# Mutating a helical minibinder against the RelE toxin of Paenibacillus

The surface that the binder covers is a largely helical patch of aromatic and aliphatic side chains, bordered by acidic residues. It belongs to the addiction module toxin RelE from Paenibacillus, and the sequence used here may be a single domain of that protein.

Target sequence: MEKRFLVQFTKKSLKEYEALDGSIIEEVNAALESLEQRADQVGKLLGNKRQIHLKGTKEKKLRRSGVRIIYQITDQYVDILAIVNILLIDFKKNDTELYMEAEIRYQETKNAIELPQKNSPFIWKTDTIANQDLEQDSMIDKIFDDHFDDLEESIKNQILHHFSYGEVATAYQIWYEAVQDLNKE

Starting binder, 68 residues: SEELFRRVVEKIRQLAQEFINEFDPNRQDLKIFLNFLSKMFSKVTGIDVEKLKKEAEKILKEFEGQLN

Folding the sequences together gives this model.
């Protein structure tokens, strides 16, 4: 699949990326490659909750490592590629600490005046541009095709239960995470 | 019934607005959410899912100006 986004780090997220060990970085690199191709079609939307304001951002949760990547798709471009800012890469913070830090970084990027540049050292680059047959097995196809009927019966019942009680956001989140899991062994 | 169908479509529109307000989605995000709603409402009401998906496409177009 063709690249549609440029993945860009901040100073803080670049440091987090550079600190990843070899077993974790492989899974993170696969996630970043997915974002280069389909950032608008993957990841869990984050919203405003209590005093943490993350509306406009997304999260990828990497199941093997437990790493969470919080990112935003910006309205800025280099050529035809939209910029995806990687705000945070973490696996050690509890959820409250993680989301509070992400909010701080998100606000910092909103106030940034730097324009993205094609040859910035903060742009993530892969050495491999493989045949995108993996795109056919990608999370896009599973999410986009509305794979409810492929889910385990207990999960389907849980989703319908919440939906029937008017808990639509809960039902959607359970469905969304379950569809993401269909790509795991 | 026709009245049930119209009420479901209006509920989907309401939920779409709430989704936009809470998450600031792009077009694909809203499309995925609307397809989910179409499926869920079809399962709980018995309305044909393709009829609901057709209305969801109209709703998607209606909200295009509010998307990220």
């Amino acid at each position: 699949m063709e690249k549609r986004f440029l993945v860009q780090f901040t100073k803080k997220s670049l440091k987090e990326y550079e600190a990843l060990d070899g077993s974790i970085i492989e899974e993170v690199n696969a996630a970043l490659e997915s974002l280069e191709q389909r950032a608008d079609q993957v990841g869990k939307l984050l919203g405003n909750k209590r005093q943490i304001h993350l509306k406009g951002t997304k999260e990828k949760k990497l199941r093997r490592s437990g790493v969470r990547i919080i990112y935003q798709i910006t309205d800025q471009y280099v050529d035809i590629l939209a910029i995806v800012n990687i705000l945070l890469i973490d696996f050690k913070k509890n959820d409250t600490e993680l989301y509070m830090e992400a909010e701080i970084r998100y606000q910092e990027t909103k106030n940034a005046i730097e324009l993205p540049q094609k040859n910035s050292p903060f742009i993530w680059k892969t050495d491999t541009i493989a045949n995108q047959d993996l795109e056919q097995d990608s999370m896009i196809d599973k999410i986009f095709d509305d794979h409810f009927d492929d889910l385990e019966e207990s999960i389907k019942n849980q989703i319908l239960h919440h939906f029937s009680y008017g808990e639509v956001a809960t039902a959607y989140q359970i469905w969304y995470e379950a569809v993401q899991d269909l790509n795991k062994e | 019934s026709e009245e049930l169908f119209r009420r479901v479509v209006e509920k989907i529109r309401q939920l779409a607005q709430e989704f936009i307000n809470e998450f600031d989605p792009n077009r694909q995000d809203l499309k995925i959410f609307l397809n989910f709603l179409s499926k869920m409402f079809s399962k709980v009401t018995g309305i044909d899912v393709e009829k609901l998906k057709k209305e969801a496409e109209k709703i998607l177009k209606e909200f295009e100006g509010q998307l990220n």

In the starting model, the binder's second helix lays I32, F33, F36, M40, F41 and V44 across the patch, which includes target F148, F163, V168, Y172 and W175. The first helix and the loop after it reach a neighbouring region around target L45 and K55.

All structures and outcomes here come from computation, and no affinity has been measured. Each variant is built on, and compared with, the best design so far, called the current lead. Mutated positions always belong to the binder.

## D to E at position 24 and D to P at position 29

Mutating D to E at position 24 together with D to P at position 29 likely leaves predicted complex formation about the same. Binder D24, in the loop, lies against target K55, whereas E24 finds no lasting partner. Binder D29, in helix 2, contacts target L45 and forms a salt bridge with K58, whereas proline only grazes target Y172.

The pose shifts: helix 1 loses contacts with target L45 and K55, while binder R27 and K31 reach target D137. These gains may offset the losses. The starting design remains the lead.

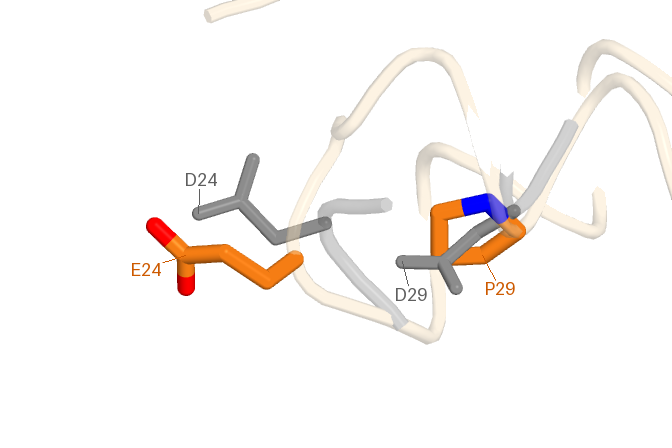
D to P at position 29 and D to E at position 24, with the old binder laid onto the new pose; close-ups show old side chains in gray, new ones in orange and target residues in blue, though none is near enough here. In every panel, a dashed line is a polar contact in that particular model; the discussion ignores those that don't recur across predictions.

## D to E at position 29

Relative to the current lead, D to E at position 29 seems to disfavor complex formation in the model. Glutamate keeps both the contact with target L45 and the salt bridge to K58, so the contacts do not explain the decline. Its extra methylene may be awkward to accommodate, and D29 stays.

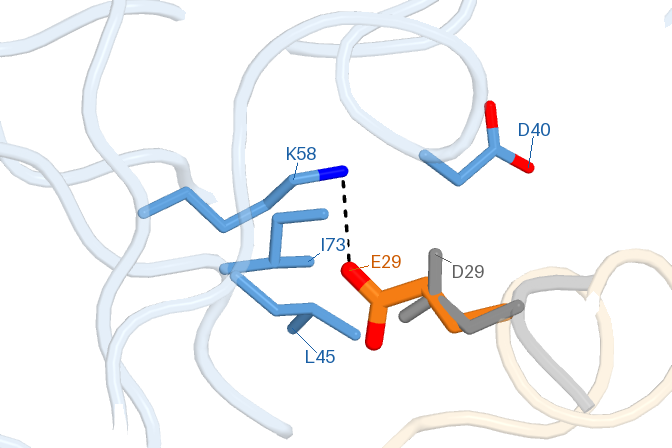
D to E at position 29, with target D40, L45, K58 and I73.

## G to P at position 65

According to the prediction, the variant with G to P at position 65 binds about as well as the current lead. Neither residue engages the target from this site near the end of helix 3, where proline may have little structure to disturb. Binder K39 gains a hydrogen bond to the backbone of target D145, but the mutation is not retained.

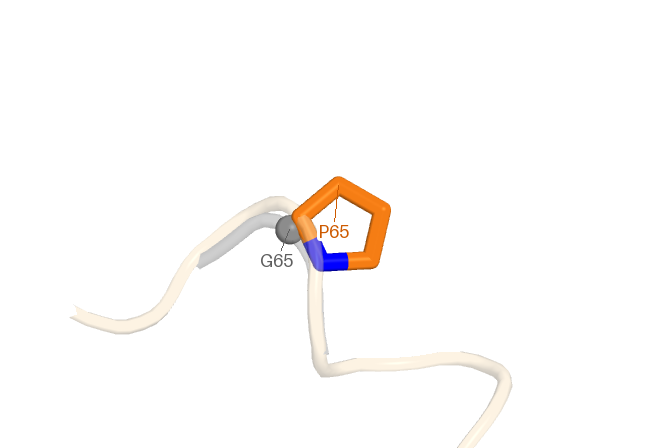
G to P at position 65, with no target residue near enough to be drawn.

## N to I at position 35

Mutating N to I at position 35 likely favors complex formation in the model. The asparagine in helix 2 only brushes target F144, while isoleucine makes light contact with I140, D141, F144 and D145. A nonpolar side chain plausibly suits target I140 and F144 better than an amide does.

Nearby, binder K31 gains a salt bridge to target D141, and binder F36 reaches target F163. Binder K39 trades its salt bridge with target D149 for a hydrogen bond to the backbone of D145. This variant becomes the lead.

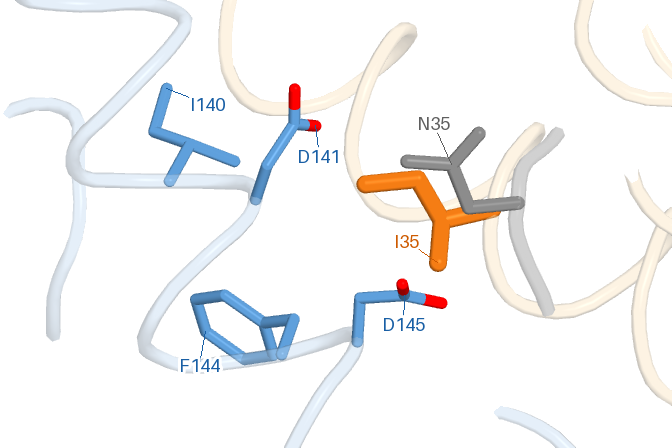
N to I at position 35, with target I140, D141, F144 and D145.

## I to L at position 20 and I to M at position 32

Against the current lead, I to L at position 20 combined with I to M at position 32 appears to disfavor the computed complex. Position 20, in helix 1, skims target K55 with either residue. Binder I32 sits among target I140, F144, Y172, W175 and Y176, and methionine loses F144 and W175. A compact, branched side chain may fill this aromatic hollow better, although the paired mutations prevent firm attribution. Neither is kept.

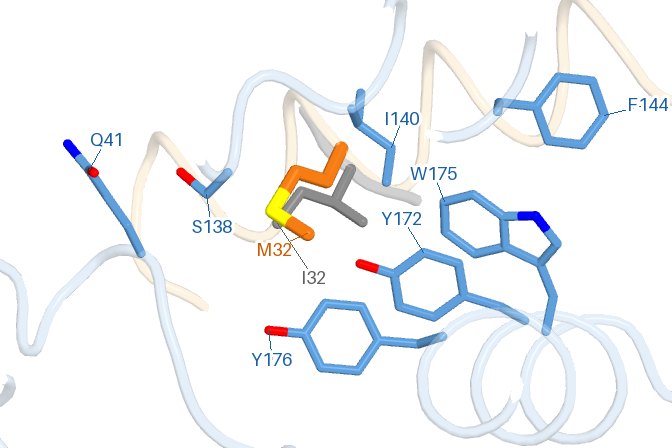
I to M at position 32, with target residues including I140, F144, Y172, W175 and Y176.

## L to V at position 37

The variant with L to V at position 37 is predicted to bind less well than the current lead. Leucine, in helix 2, lightly touches target F163 and V168, but the shorter valine reaches only V168. Binder F36 also loses target F163, and the salt bridge from binder K31 to target D141 disappears. Leucine may help to seat the helix, and it stays.

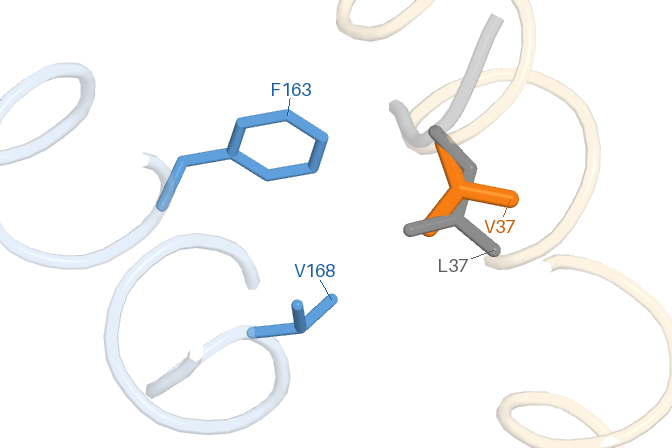
L to V at position 37, with target F163 and V168.

## N to D at position 26 and L to K at position 37

Mutating N to D at position 26 along with L to K at position 37 likely disfavors complex formation strongly, and the prediction yields no reliable placement of the binder. In the lead, the loop residue N26 lies close to target D40 and I73, so aspartate could meet repulsion from D40. Lysine at position 37 would bring a charge beside the nonpolar target F163 and V168. Either or both could be responsible, and the pair is discarded.

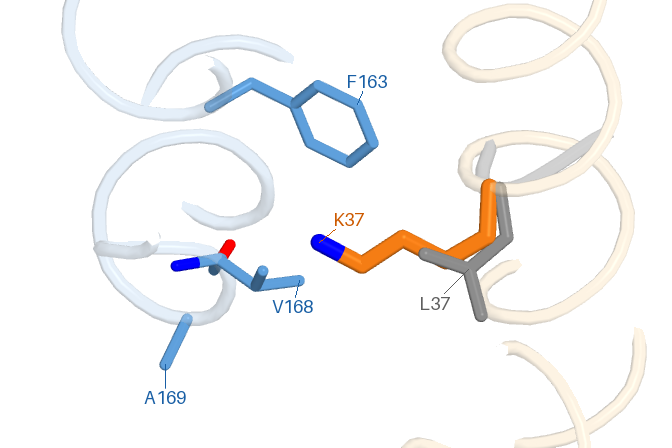
L to K at position 37, laid onto the earlier design's pose, with target F163, V168 and A169.

## R to E at position 7

Relative to the current lead, R to E at position 7 seems to favor the modelled complex. Neither side chain makes a persistent contact with the target, so the interface offers no explanation. The charge reversal might act within the binder, on helix 1. This variant becomes the lead, carrying E7 and I35.

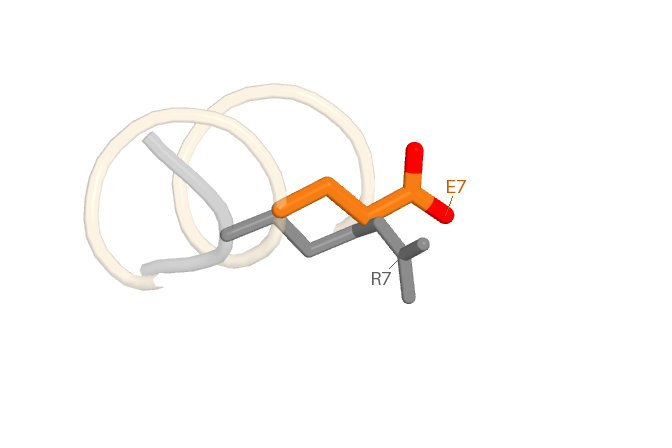
R to E at position 7, with no target residue near enough to be drawn.

## D to M at position 29

According to the prediction, the variant with D to M at position 29 binds worse than the current lead. Methionine lies against target L45, K58 and I73 but cannot form the salt bridge to K58. Hydrogen bonds from binder N26 and Q28 to target D40 and D141, respectively, also disappear. Since glutamate retains the bridge and still declines, side-chain length may be the shared problem. D29 stays.

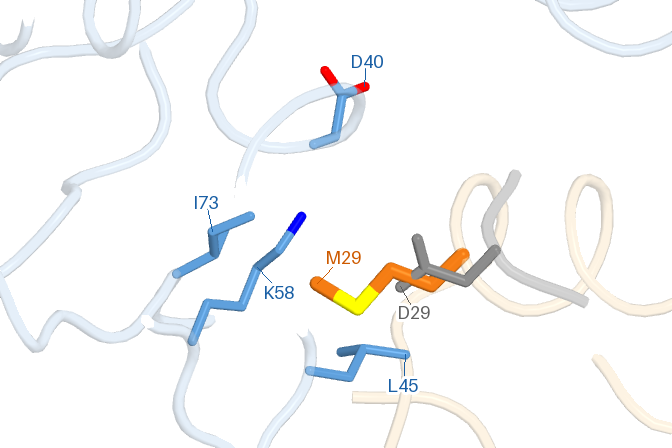
D to M at position 29, with target D40, L45, K58 and I73.

## L to S at position 15

Mutating L to S at position 15 likely disfavors complex formation in the model. Leucine rests on target V168 from helix 1, whereas the small, polar serine scarcely reaches it. Binder L37 now contacts that valine, but binder Q28 and K31 lose their interactions with target D141. The loss of nonpolar bulk may let the helices settle differently, and the mutation is dropped.

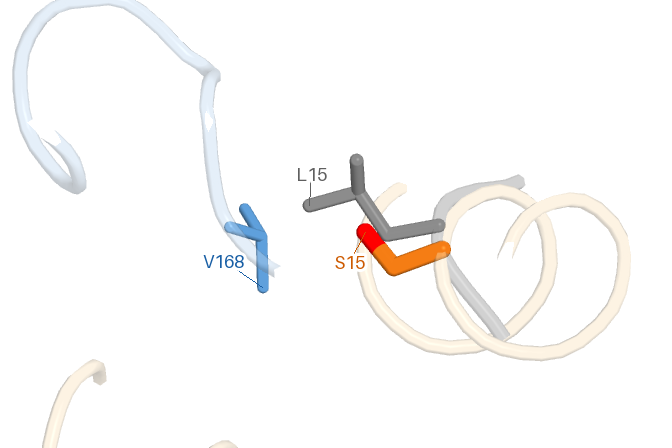
L to S at position 15, with target V168.

## K to M at position 53

Compared with the current lead, K to M at position 53 appears to disfavor the predicted complex strongly. The lysine extends from helix 3 to form a salt bridge with target D145, and neutral methionine makes no lasting contact. Binder Q28 and K31 again lose target D141. The positive charge probably helps to hold the binder along this acidic border, and K53 stays.

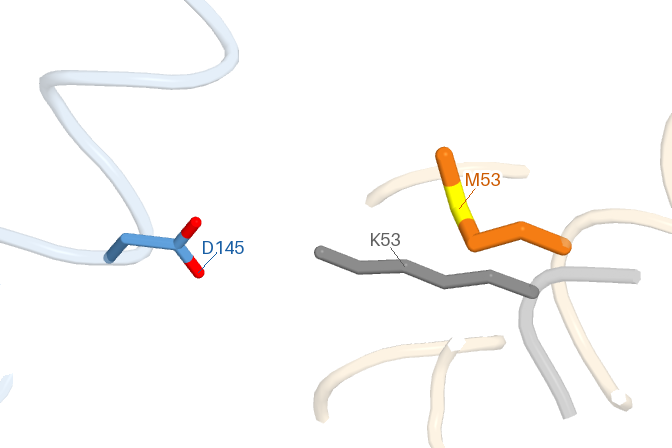
K to M at position 53, with target D145.

## F to W at position 19 and K to R at position 39

The variant with F to W at position 19 and K to R at position 39 is predicted to bind better than the current lead. In helix 1, phenylalanine contacts target L45 and Y172, while the larger tryptophan contacts A169 and Y172. In helix 2, arginine keeps the lysine's contact with target F148 but gives up its salt bridge and hydrogen bond to D145.

Binder R27 gains a salt bridge to target D137, and binder K31 settles against target D137 and I140, while binder F23, N26 and Q28 lose some contacts. The gain may reflect this redistribution and cannot be assigned to either mutation. Both enter the lead.

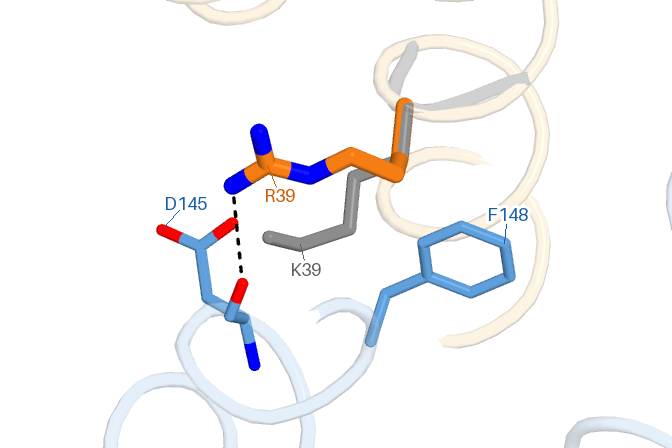
K to R at position 39, with the old binder laid onto the new pose and target D145 and F148 drawn.

## W to F at position 19 and Q to L at position 28

Mutating W to F at position 19 together with Q to L at position 28 likely disfavors the computed complex. Phenylalanine returns to target L45 and Y172, leaving A169. Leucine, in helix 2, keeps the glutamine's contact with target I140 and adds Q41 and F144, but it cannot retain the hydrogen bond to Q136. Binder R27 and K31 also lose target D137. The added packing apparently fails to compensate, though the two mutations are not separated. The lead keeps W19 and Q28.

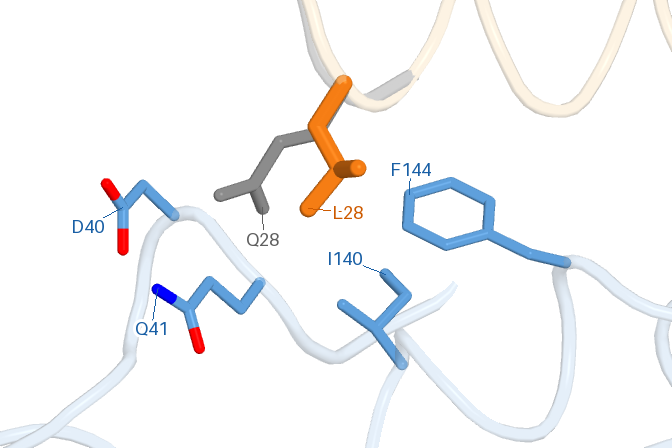
Q to L at position 28, with the old binder laid onto the new pose and target D40, Q41, I140 and F144 drawn.

## F to Y at position 36

Relative to the current lead, F to Y at position 36 seems to disfavor complex formation strongly in the model. Phenylalanine nestles among target F163, A171, Y172 and W175. Tyrosine forms a hydrogen bond to the backbone of Y172 but loses F163, while binder I35 loses target W175 and binder R27 loses its salt bridge. The hydroxyl probably costs more in this nonpolar pocket than its hydrogen bond returns, and F36 stays.

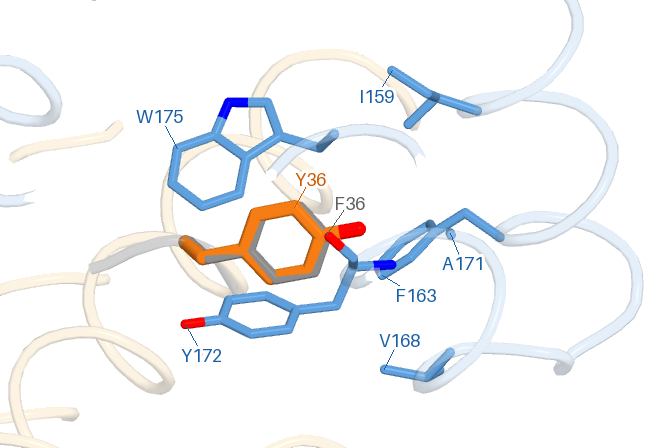
F to Y at position 36, with the old binder laid onto the new pose and target I159, F163, V168, A171, Y172 and W175 drawn.

## F to R at position 33 and M to F at position 40

According to the prediction, the variant with F to R at position 33 and M to F at position 40 binds far worse than the current lead, with no dependable docked arrangement. In the lead, binder F33 covers target V168 and Y172, and binder M40 fits among target F148, I159, L160 and F163. Arginine could bury a charge, and a rigid ring could crowd the methionine's pocket. Their effects cannot be separated, and neither is kept.

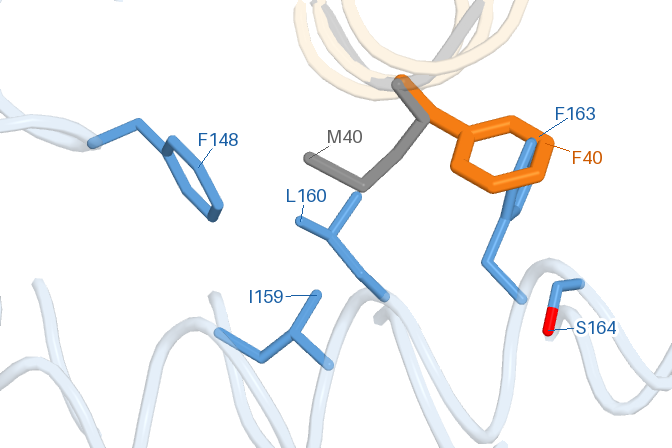
M to F at position 40, laid onto the earlier design's pose, with target F148, I159, L160, F163 and S164.

## The final design

The best design carries R to E at position 7, F to W at position 19, N to I at position 35 and K to R at position 39. Its modelled interface is confident, and it is predicted to bind far better than the starting design.

Final sequence: SEELFREVVEKIRQLAQEWINEFDPNRQDLKIFLIFLSRMFSKVTGIDVEKLKKEAEKILKEFEGQLN

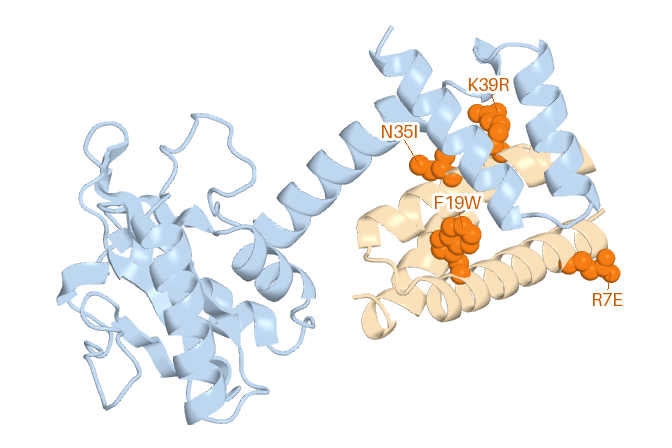
The whole final complex, with the target in pale blue, the binder in pale orange and the side chains that differ from the start as orange spheres.

## What this surface favors in a binder

The predictions favor a nonpolar face on helix 2. Binder I32 and I35 cover target F144 and W175, F33 and F36 flank target Y172, and M40, F41 and V44 gather around target F163. Position 36 prefers phenylalanine to tyrosine, position 35 isoleucine to asparagine, and positions 15 and 37 leucine to the smaller residues tried.

Along the acidic border, the models favor positive side chains: binder R27, K31, K43 and K53 pair with target D137, D141, D149 and D145, respectively, although only K53 is tested directly. Binder W19 and R39 are supported as a pair, and the benefit of E7 remains unexplained.

The predictions argue against removing the charge at position 53, lengthening the side chain at position 29 and adding a hydroxyl at position 36. On the weaker evidence of paired mutations, they also discourage charges at positions 33 and 37 and a rigid ring at position 40.